The target was an ANTAR domain-containing protein from Streptomyces.

Target sequence: MPVPLREGDRHHTTPADAAWPEIRTLAETLSAGRSRDADIMMWSAATTLSARDVQIFVAQCRAVGLEEAADQVITNAARRDTQAVLNIASALHDSEQYTDAGLLLSAAAQEE

Starting antibody Fv, numbered sequentially along each chain: VH: QVQLQESGPGLVKPSETLSLTCTVSGFPLSFSVVHWVRQAPGKGLEWLGVIHLLGLKHYNTPFTSRLTISVDTSKNQFSLKLSSVTAADTAVYYCARSQWSYFDHWGQGTLVTVSS VL: EIVLTQSPDFQSVTPKEKVTITCRASQSIGGELHWYQQKPDQSPKLLIKHASNLASGIPSRFSGSGSGTDFTLTINSLEAEDAATYYCQQQEERIITFGQGTKLEIK

Backbone model:
């Protein structure tokens, strides 16, 4: 008899209930193998959103297990102008996303 | 050069649907989004909504039941439909490109008058 | 939803004076506050981004400052061509809001 998955262990982090629609669409796009469309979404999130909205987008990606997408958004965001990068880093830090802030700043320091 | 140009009928009757098009050029759609903003005569700027290239939409709360924004990437066109209009919907309608959460380019605007 | 409240609504000003316009956010928006200038019968024009960064082609008499909830636009020596309406703008949770506007007229 297979052991059933434990229900309710996740605290309302399913894409259907708590995530922004962008996160659900990104998850569906990735699972369908539509990598070009997913890349467009991750670039758009990194380059057109406010610093606070980038922070939320990344947090929601991690909350639903889209870890590589979260990393990609952060490294894409590292290519924004210096003031935008600093504002995103501050939003990440203030939300206690310290590893994300570190990833952002490390990626930005490598840009020429 | 980046260009945005609004077009559509200047006069719409009450209770009908206002329909506008924004034609864009000079920038890659993949890395920019276009918003609709309006301004009633003598009043301030009012954000209406946005559509991303993959069809994701965000509307200002008062308009969620009446507003539809769409995109046709093959024509570089963004469209706005606002149903059940009243005189309160008389305004100059702008499309504007968002970059980095701010609007760096705006169309000239088109006046739409709602009148019987 | 974040409300931006500008002050004053209207100000009659003398050329060469220093003018200060404020924008207050109902909650913290960090440094993500942008300013626009709109002259009569024209489209808005981006003036300042990220609270303090002048947009391309904007004269140095314009400056911006602030963070959190309180932001200021300053015109250090007003020119006649600066008679316009000024708007602040922000984005939070993908929703855009503008301040109600501040109209400057020349005395």
């Amino acid at each position: 008899m297979p052991v059933p998955l434990r229900e309710g262990d996740r605290h309302h982090t399913t894409p259907a209930d708590a995530a922004w629609p962008e996160i659900r669409t990104l998850a569906e796009t990735l699972s369908a193998g539509r990598s070009r469309d997913a890349d467009i979404m991750m670039w758009s999130a990194a380059t057109t959103l406010s610093a606070r909205d980038v922070q939320i987008f990344v947090a929601q990606c991690r909350a639903v297990g889209l870890e590589e997408a979260a990393d990609q958004v952060i490294t894409n965001a590292a290519r924004r102008d210096t003031q935008a990068v600093l504002n995103i880093a501050s939003a990440l830090h203030d939300s206690e996303q310290y590893t994300d802030a570190g990833l952002l700043l490390s990626a930005a320091a490598q840009e020429e | 050069q980046v260009q945005l140009q609004e077009s559509g009928p200047g006069l719409v009757k009450p209770s009908e649907t206002l329909s506008l098009t924004c034609t864009v050029s000079g920038f890659p759609l993949s890395f920019s989004v276009v918003h609709w903003v309006r301004q009633a005569p003598g009043k301030g700027l009012e954000w209406l909504g946005v559509i991303h290239l993959l069809g994701l939409k965000h509307y200002n709360t008062p308009f969620t039941s009446r507003l539809t924004i769409s995109v046709d990437t093959s024509k570089n066109q963004f469209s706005l439909k606002l149903s059940s209009v009243t005189a309160a919907d008389t305004a100059v309608y702008y499309c504007a490109r968002s970059q980095w959460s701010y609007f760096d380019h705006w169309g000239q605007g088109t006046l739409v008058t709602v009148s019987s | 939803e974040i409300v931006l409240t500008q002050s004053p609504d209207f100000q009659s000003v003398t050329p060469k004076e220093k003018v200060t316009i404020t924008c207050r956010a109902s909650q913290s928006i960090g440094g993500e506050l942008h300013w626009y200038q709109q002259k009569p019968d024209q489209s808005p024009k981006l003036l300042i981004k990220h609270a303090s960064n002048l947009a391309s082609g904007i004269p140095s008499r314009f400056s911006g400052s602030g963070s959190g909830t309180d932001f200021t636009l300053t015109i250090n020596s007003l020119e006649a061509e600066d008679a316009a309406t000024y708007y602040c703008q922000q984005q939070e949770e993908r929703i855009i809001t503008f301040g109600q506007g501040t109209k400057l007229e020349i005395k």

All structures and changes in binding described here were predicted by computation, and none was measured.

## Mutant 1

The predicted outcome of heavy S98G, heavy W100M and light E32A was a large loss of binding. Heavy Trp100 in CDR-H3 had rested against target Thr47 and Arg80, and light Glu32 in CDR-L1 had hydrogen-bonded to target Asn87, which an alanine side chain cannot do. Heavy Ser98 had no stable contact. The mutant could not be placed reliably on the target, so the cause stayed open.

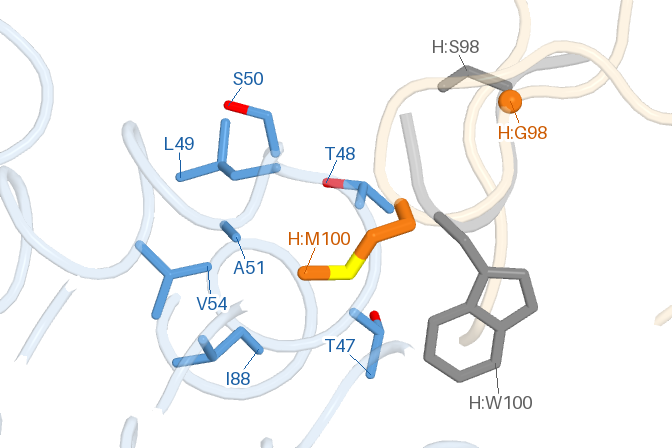
Heavy W100M and S98G near target Thr47 to Ala51, with old side chains in gray, new ones in orange and target residues in blue. Only one of the repeated predictions is pictured each time, with dashes for its possible hydrogen bonds; the discussion ignores those that don't recur across predictions.

## Mutant 2

With heavy L56N, heavy S101L and light H50I, predicted affinity stayed about level with the starting design, which remained the current lead. Heavy Asn56 kept target Glu22 but let go of Pro21. The CDR-H3 backbone bonds to target Thr47 and Thr48 disappeared, as did the bond to Asn87. New packing may have compensated: heavy Leu101 met target Thr48 and Leu49, and light Ile50 covered target Asp81, Gln83 and Ala84.

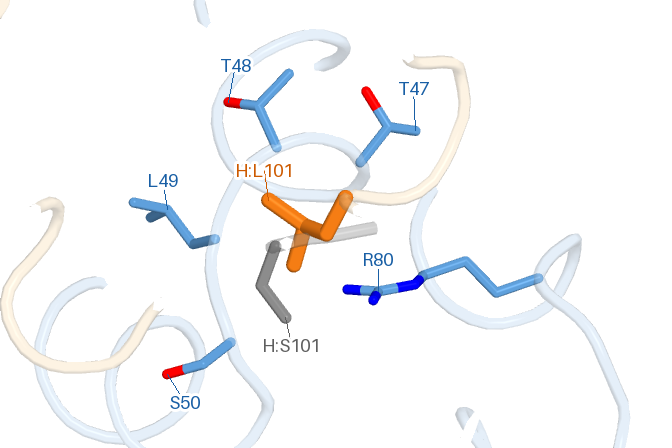
Heavy S101L beside target Thr48, Leu49 and Ser50.

## Mutant 3

Judged against the current lead, heavy L54S, heavy L56R and light N53T conferred much weaker predicted binding. In CDR-H2, heavy Leu54 had touched target Asp37 and Met41, and heavy Leu56 target Pro21 and Glu22. Light Asn53 had lain against target Gln83. Making both leucines polar plausibly removed useful packing, but there was no trustworthy model of the complex to check.

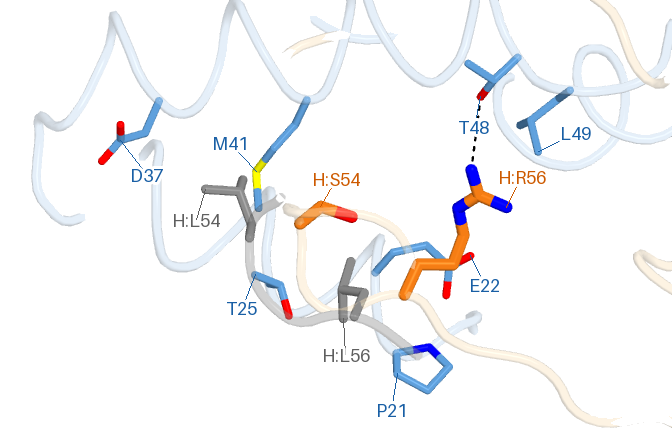
Heavy L56R and L54S with target Pro21, Glu22, Asp37 and Met41.

## Mutant 4

The computed result of heavy H58T and light R94N was a large drop in binding. Both original residues had engaged target Glu22, heavy His58 through a hydrogen bond and light Arg94 through a salt bridge. Two shorter, neutral replacements may have left that carboxylate without a partner, although the mutant's binding position was too uncertain to tell.

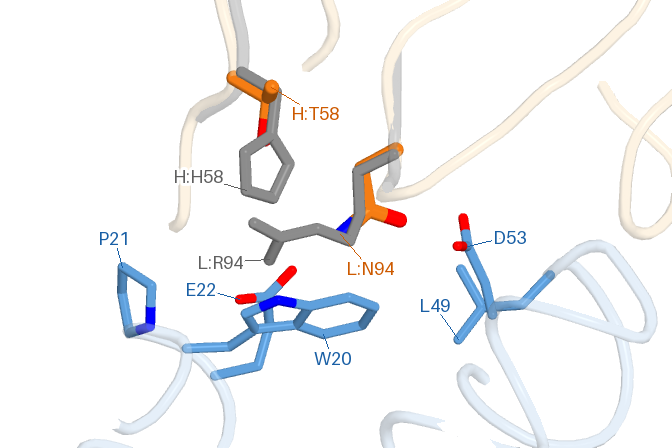
Light R94N and heavy H58T, laid onto the earlier design's pose, near target Trp20, Glu22 and Asp53.

## Mutant 5

With heavy W100E and light E93Y, predicted affinity rose far above the current lead, and both edits were carried forward. Heavy Glu100 stayed against target Arg80, a suitable neighbour for an acid, and its backbone now bonded to target Thr48 as well as Thr47.

In CDR-L3, light Tyr93 kept the backbone bond to target Asp53, added a hydrogen bond to target Arg52 and reached target Ile56. Removing an acid near Asp53 probably eased repulsion, and light Glu92 also no longer sat close to that charge. Neither edit was tested alone, so the gain belonged to the pair.

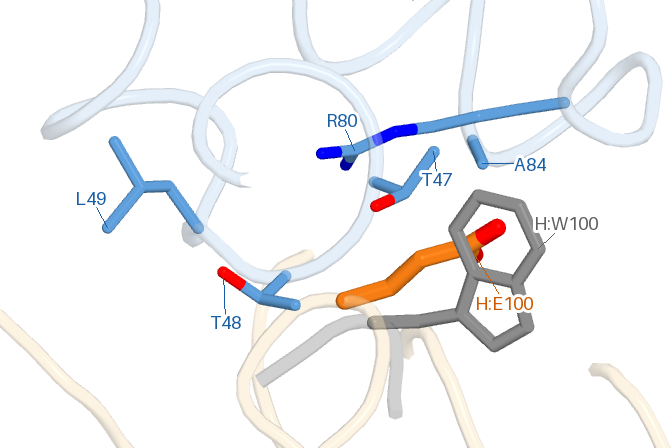
Heavy W100E among target Thr47, Thr48 and Arg80.

## Mutant 6

Compared with the current lead, heavy L56R and light Q91N greatly diminished modelled binding. Heavy Arg56 kept its packing and added a hydrogen bond to target Thr25. Light Gln91, however, had bonded to target Ser50 and Asp53, and asparagine, one methylene shorter, hardly reached either. That lost reach was a plausible cause, along with a missing backbone bond from heavy Glu100 to target Thr48.

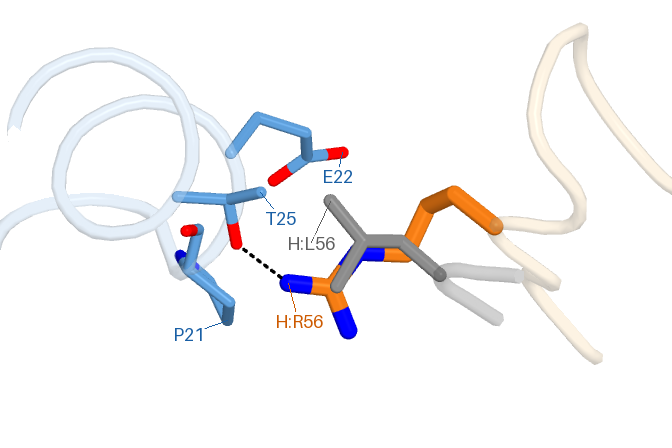
Heavy L56R next to target Pro21, Glu22 and Thr25.

## Mutant 7

The predicted effect of light E32D and Y93L on target engagement was an improvement, and this mutant became the current lead. Light Asp32 preserved the hydrogen bonds to target Asn87 and the Ala51 backbone, perhaps at less cost in flexibility than glutamate. Light Leu93 traded target Arg52 and Ile56 for Trp20, a natural partner for a hydrophobic side chain, while retaining its backbone bond to target Asp53.

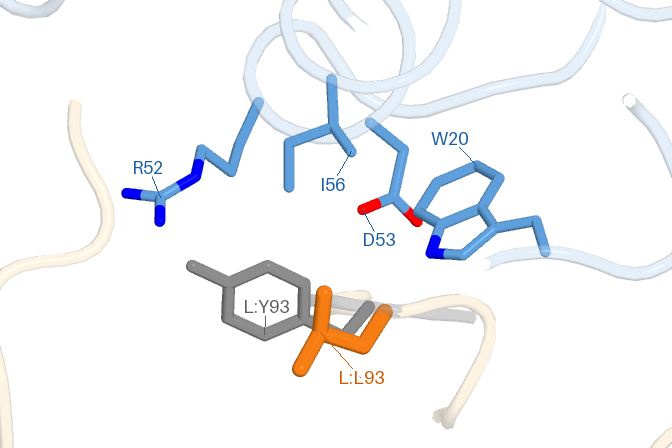
Light Y93L with target Trp20, Arg52, Asp53 and Ile56.

## Mutant 8

For heavy L53P, heavy S101G and light S52R, computed affinity improved on the current lead, and all three were kept. Heavy Leu53 had only grazed target Ile40, whereas the compact proline ring settled against both Ile40 and Ser44. Nearby, heavy Phe31 gained a backbone bond to that serine.

Heavy Gly101 gave up packing against target Ser50 but held the backbone bond to Thr48, which requires no side chain. The longer light Arg52 made fuller contact with target Gln83. Any of the three could have contributed.

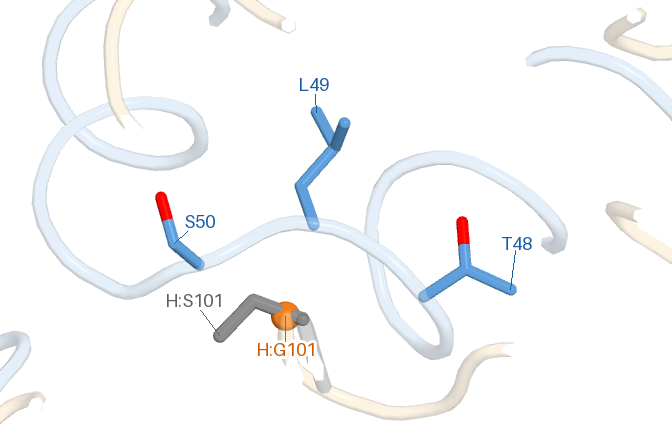
Heavy S101G alongside target Thr48, Leu49 and Ser50.

## Mutant 9

Set against the current lead, heavy L56I and light D32L weakened predicted binding. Heavy Ile56 broadened its contact from target Glu22 to include Pro21 and Thr25. Light Leu32 lay against target Ala51, Arg52 and Asn87 but could not make aspartate's hydrogen bonds, and light Gly31 lost its backbone bond to Asn87. Extra packing and a new bond from light His50 to target Asn87 apparently fell short of replacing them.

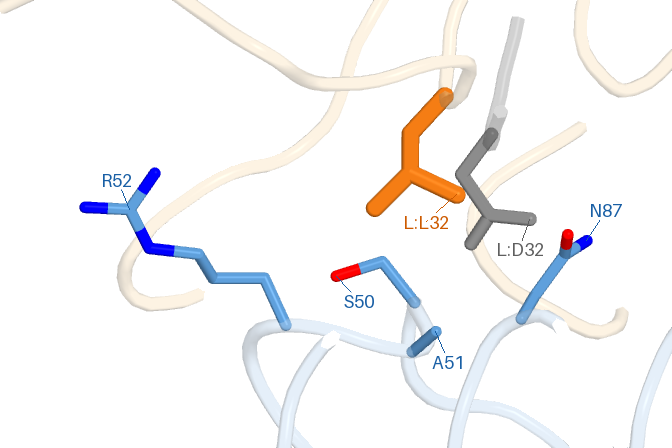
Light D32L facing target Ala51, Arg52 and Asn87.

## Mutant 10

The modelled outcome of light Q91N and R94K was a large loss of binding. Light Lys94 preserved the salt bridge to target Glu22 and the contact with Trp20. Light Asn91 still touched target Ser50, but the hydrogen bonds to it were gone. Q91N had now appeared in two steep declines, making it the likelier cause, though it was not isolated.

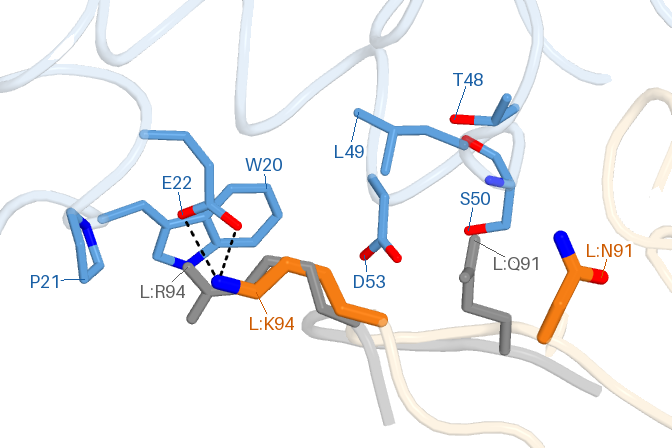
Light R94K and Q91N with target Trp20, Glu22, Ser50 and Asp53.

## Mutant 11

With heavy L54S, heavy L56R and light D32E, expected affinity fell far below the current lead. Light Glu32 maintained the hydrogen bonds, and heavy Arg56 still touched target Glu22. The small heavy Ser54 lost target Asp37 and Met41, while neighbouring heavy Pro53 came away from target Ile40 and Ser44. This suggested that CDR-H2 had lost its hold on that helix.

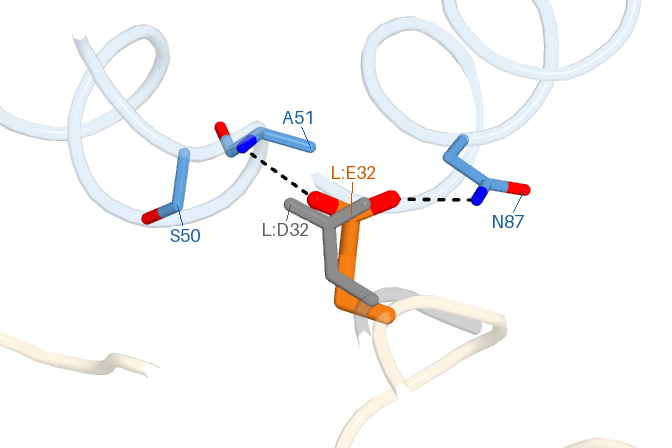
Light D32E near target Ser50, Ala51 and Asn87.

## Mutant 12

Relative to the current lead, heavy E100D and light L93E gave much poorer predicted binding. Heavy Asp100 formed a salt bridge with target Arg80, but sat near target Asp81 and lost the backbone bond to Thr48. Light Glu93 gave up target Trp20 and put a negative charge beside target Asp53. Repulsion and lost contacts at both sites probably outweighed the new bridge.

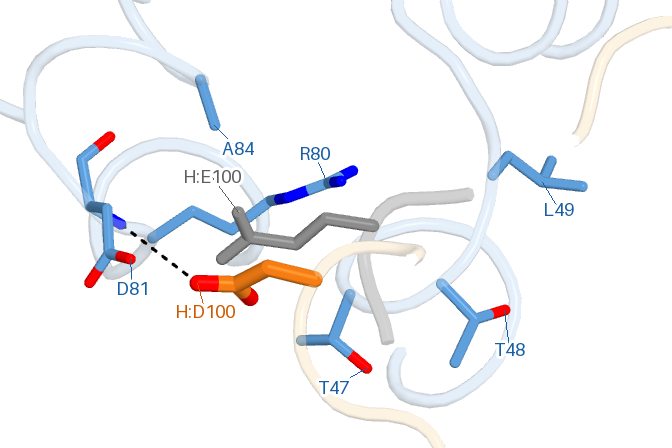
Heavy E100D with target Thr47, Thr48, Arg80 and Asp81.

## Mutant 13

The computed effect of heavy L54F and light D32L was a large decline in binding. Heavy Phe54 held target Met41 but not Asp37, and light Leu32 again lacked the hydrogen bonds to target Ala51 and Asn87. The drop was steeper than when D32L accompanied heavy L56I, hinting that an aromatic ring fitted heavy position 54 less well than leucine.

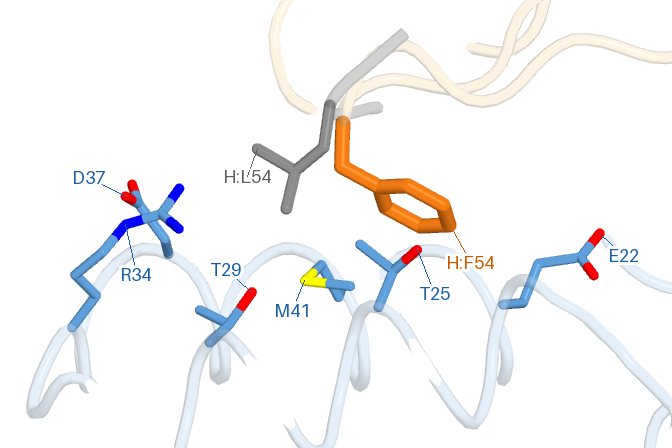
Heavy L54F near target Arg34, Asp37 and Met41.

## Mutant 14

For heavy P53E, light D32S and light E92H, predicted affinity was far below the current lead. The edits put a charge where heavy Pro53 had met target Ile40, shortened a hydrogen-bonding partner of target Asn87, and removed the acid paired with target Arg52. Each could have hurt, but no dependable structure emerged to distinguish them.

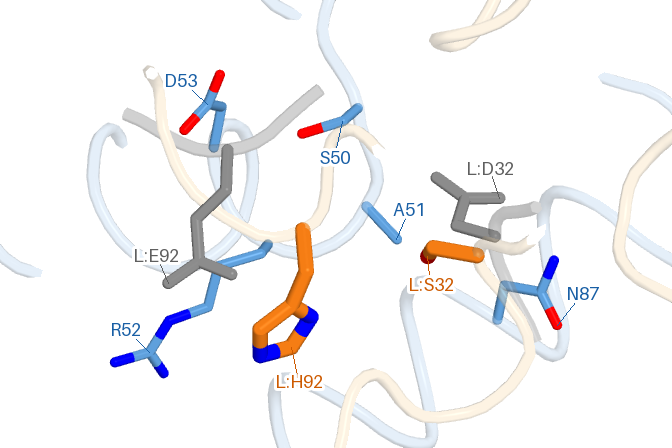
Light E92H and D32S with target Ala51, Arg52, Asp53 and Asn87.

## Mutant 15

Judged against the current lead, heavy L54S, heavy E100Y and light E92D sharply reduced modelled binding. With heavy Tyr100, the CDR-H3 backbone bonds to target Thr47 and Thr48 vanished, possibly because the loop shifted. Heavy Ser54 retained only target Met41. Light Asp92 kept the salt bridge to target Arg52 but lay near the like charge of target Asp53, so all three sites offered possible explanations.

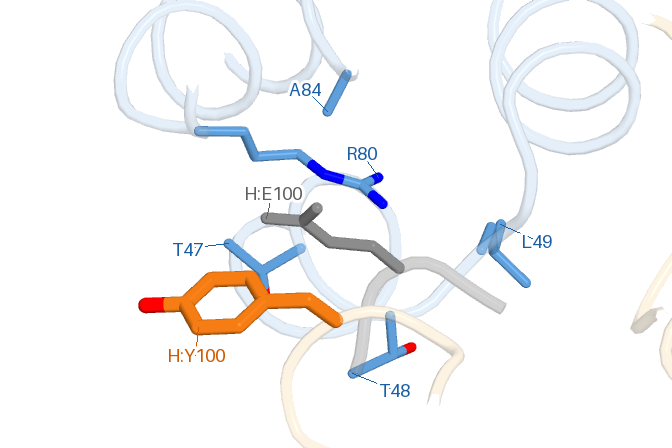
Heavy E100Y beside target Thr47, Thr48 and Arg80.

## Mutant 16

The predicted outcome of heavy L56W, heavy E100Q and light H50M was a large loss of target engagement. Heavy Trp56 found no new partner despite its bulk, while light Met50 added target Gln83. Heavy Gln100 still met target Arg80, now without a complementary charge, and both it and heavy Gly101 lost their backbone bonds to target Thr48. A less well seated CDR-H3 may have been responsible.

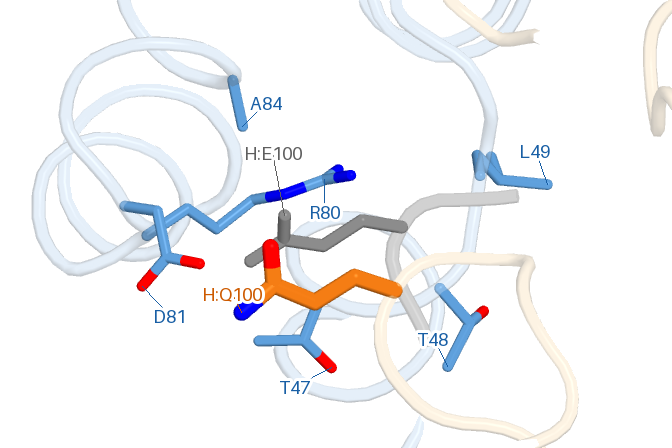
Heavy E100Q among target Thr47, Thr48, Arg80 and Asp81.

## Mutant 17

With heavy S98T and light D32Y, computed affinity dropped steeply from the current lead. Heavy Ser98 had only brushed target Thr48, whereas light Asp32 had bonded to target Ala51 and Asn87. Tyrosine may have crowded that polar site, but the complex was too uncertain for contacts to explain the result.

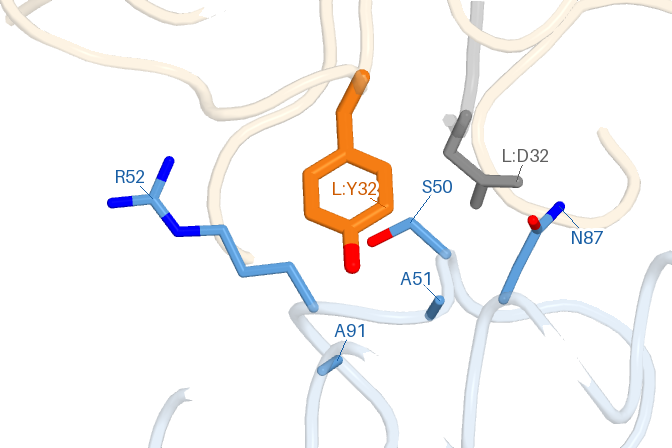
Light D32Y with target Ala51, Arg52, Asn87 and Ala91.

## Mutant 18

Compared with the current lead, heavy V33S, light N53T and light R94N left predicted binding about the same and were not kept. Heavy Ser33 still touched target Thr48, while light Thr53 drew back from target Gln83. Light Asn94 held its backbone bond to target Asp53 but lost Trp20 and the Glu22 salt bridge.

New heavy-chain contacts with target Pro21, Thr25 and Ile40 may have compensated. Unlike mutant 4, this one also retained heavy His58, suggesting that target Glu22 could spare one partner more easily than both.

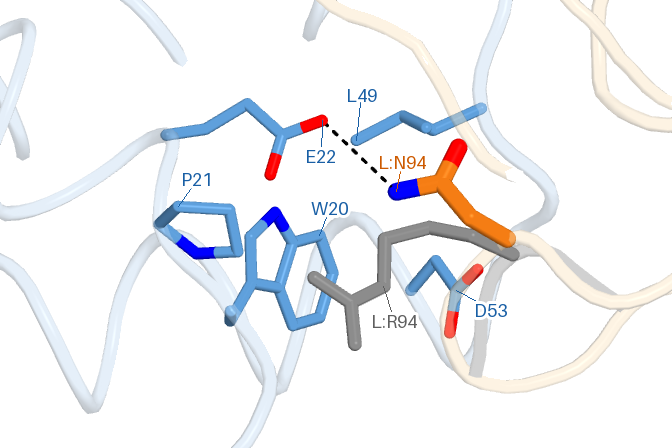
Light R94N near target Trp20, Glu22 and Asp53.

## The resulting design

Mutant 8 was the best overall, with far stronger predicted binding than the start. It carried heavy L53P, W100E and S101G, and light E32D, S52R and E93L.

Final sequence: VH: QVQLQESGPGLVKPSETLSLTCTVSGFPLSFSVVHWVRQAPGKGLEWLGVIHPLGLKHYNTPFTSRLTISVDTSKNQFSLKLSSVTAADTAVYYCARSQEGYFDHWGQGTLVTVSS VL: EIVLTQSPDFQSVTPKEKVTITCRASQSIGGDLHWYQQKPDQSPKLLIKHARNLASGIPSRFSGSGSGTDFTLTINSLEAEDAATYYCQQQELRIITFGQGTKLEIK

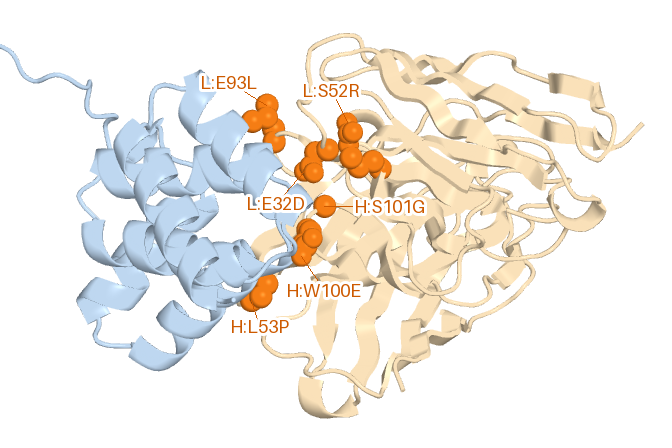
The whole final complex, with the target in pale blue, the binder in pale orange and side chains that differ from the start as orange spheres.

## What the predictions favored

Since edits always came in groups, preferences at single positions were inferences. At the centre, the predictions favored heavy Glu100 and Gly101 pairing their backbones with target Thr47 and Thr48, and light Gln91 reaching target Ser50. They also favored a short acid at light 32 for target Ala51 and Asn87, and glutamate at light 92 for target Arg52.

Around that polar core, modest hydrophobic side chains fared best: heavy Pro53 and Leu54 on the target helix bearing Ile40 and Met41, and light Leu93 on target Trp20. Light Arg52 added contact with target Gln83. Light Arg94 appeared replaceable in a mutant that kept heavy His58.

The changes to avoid, as predicted, were shortening light 91, placing leucine or tyrosine at light 32, using serine or phenylalanine at heavy 54, and removing both polar partners of target Glu22. Aspartate, glutamine and tyrosine at heavy 100 all accompanied large losses, and new acids were best kept away from target Asp53 and Asp81.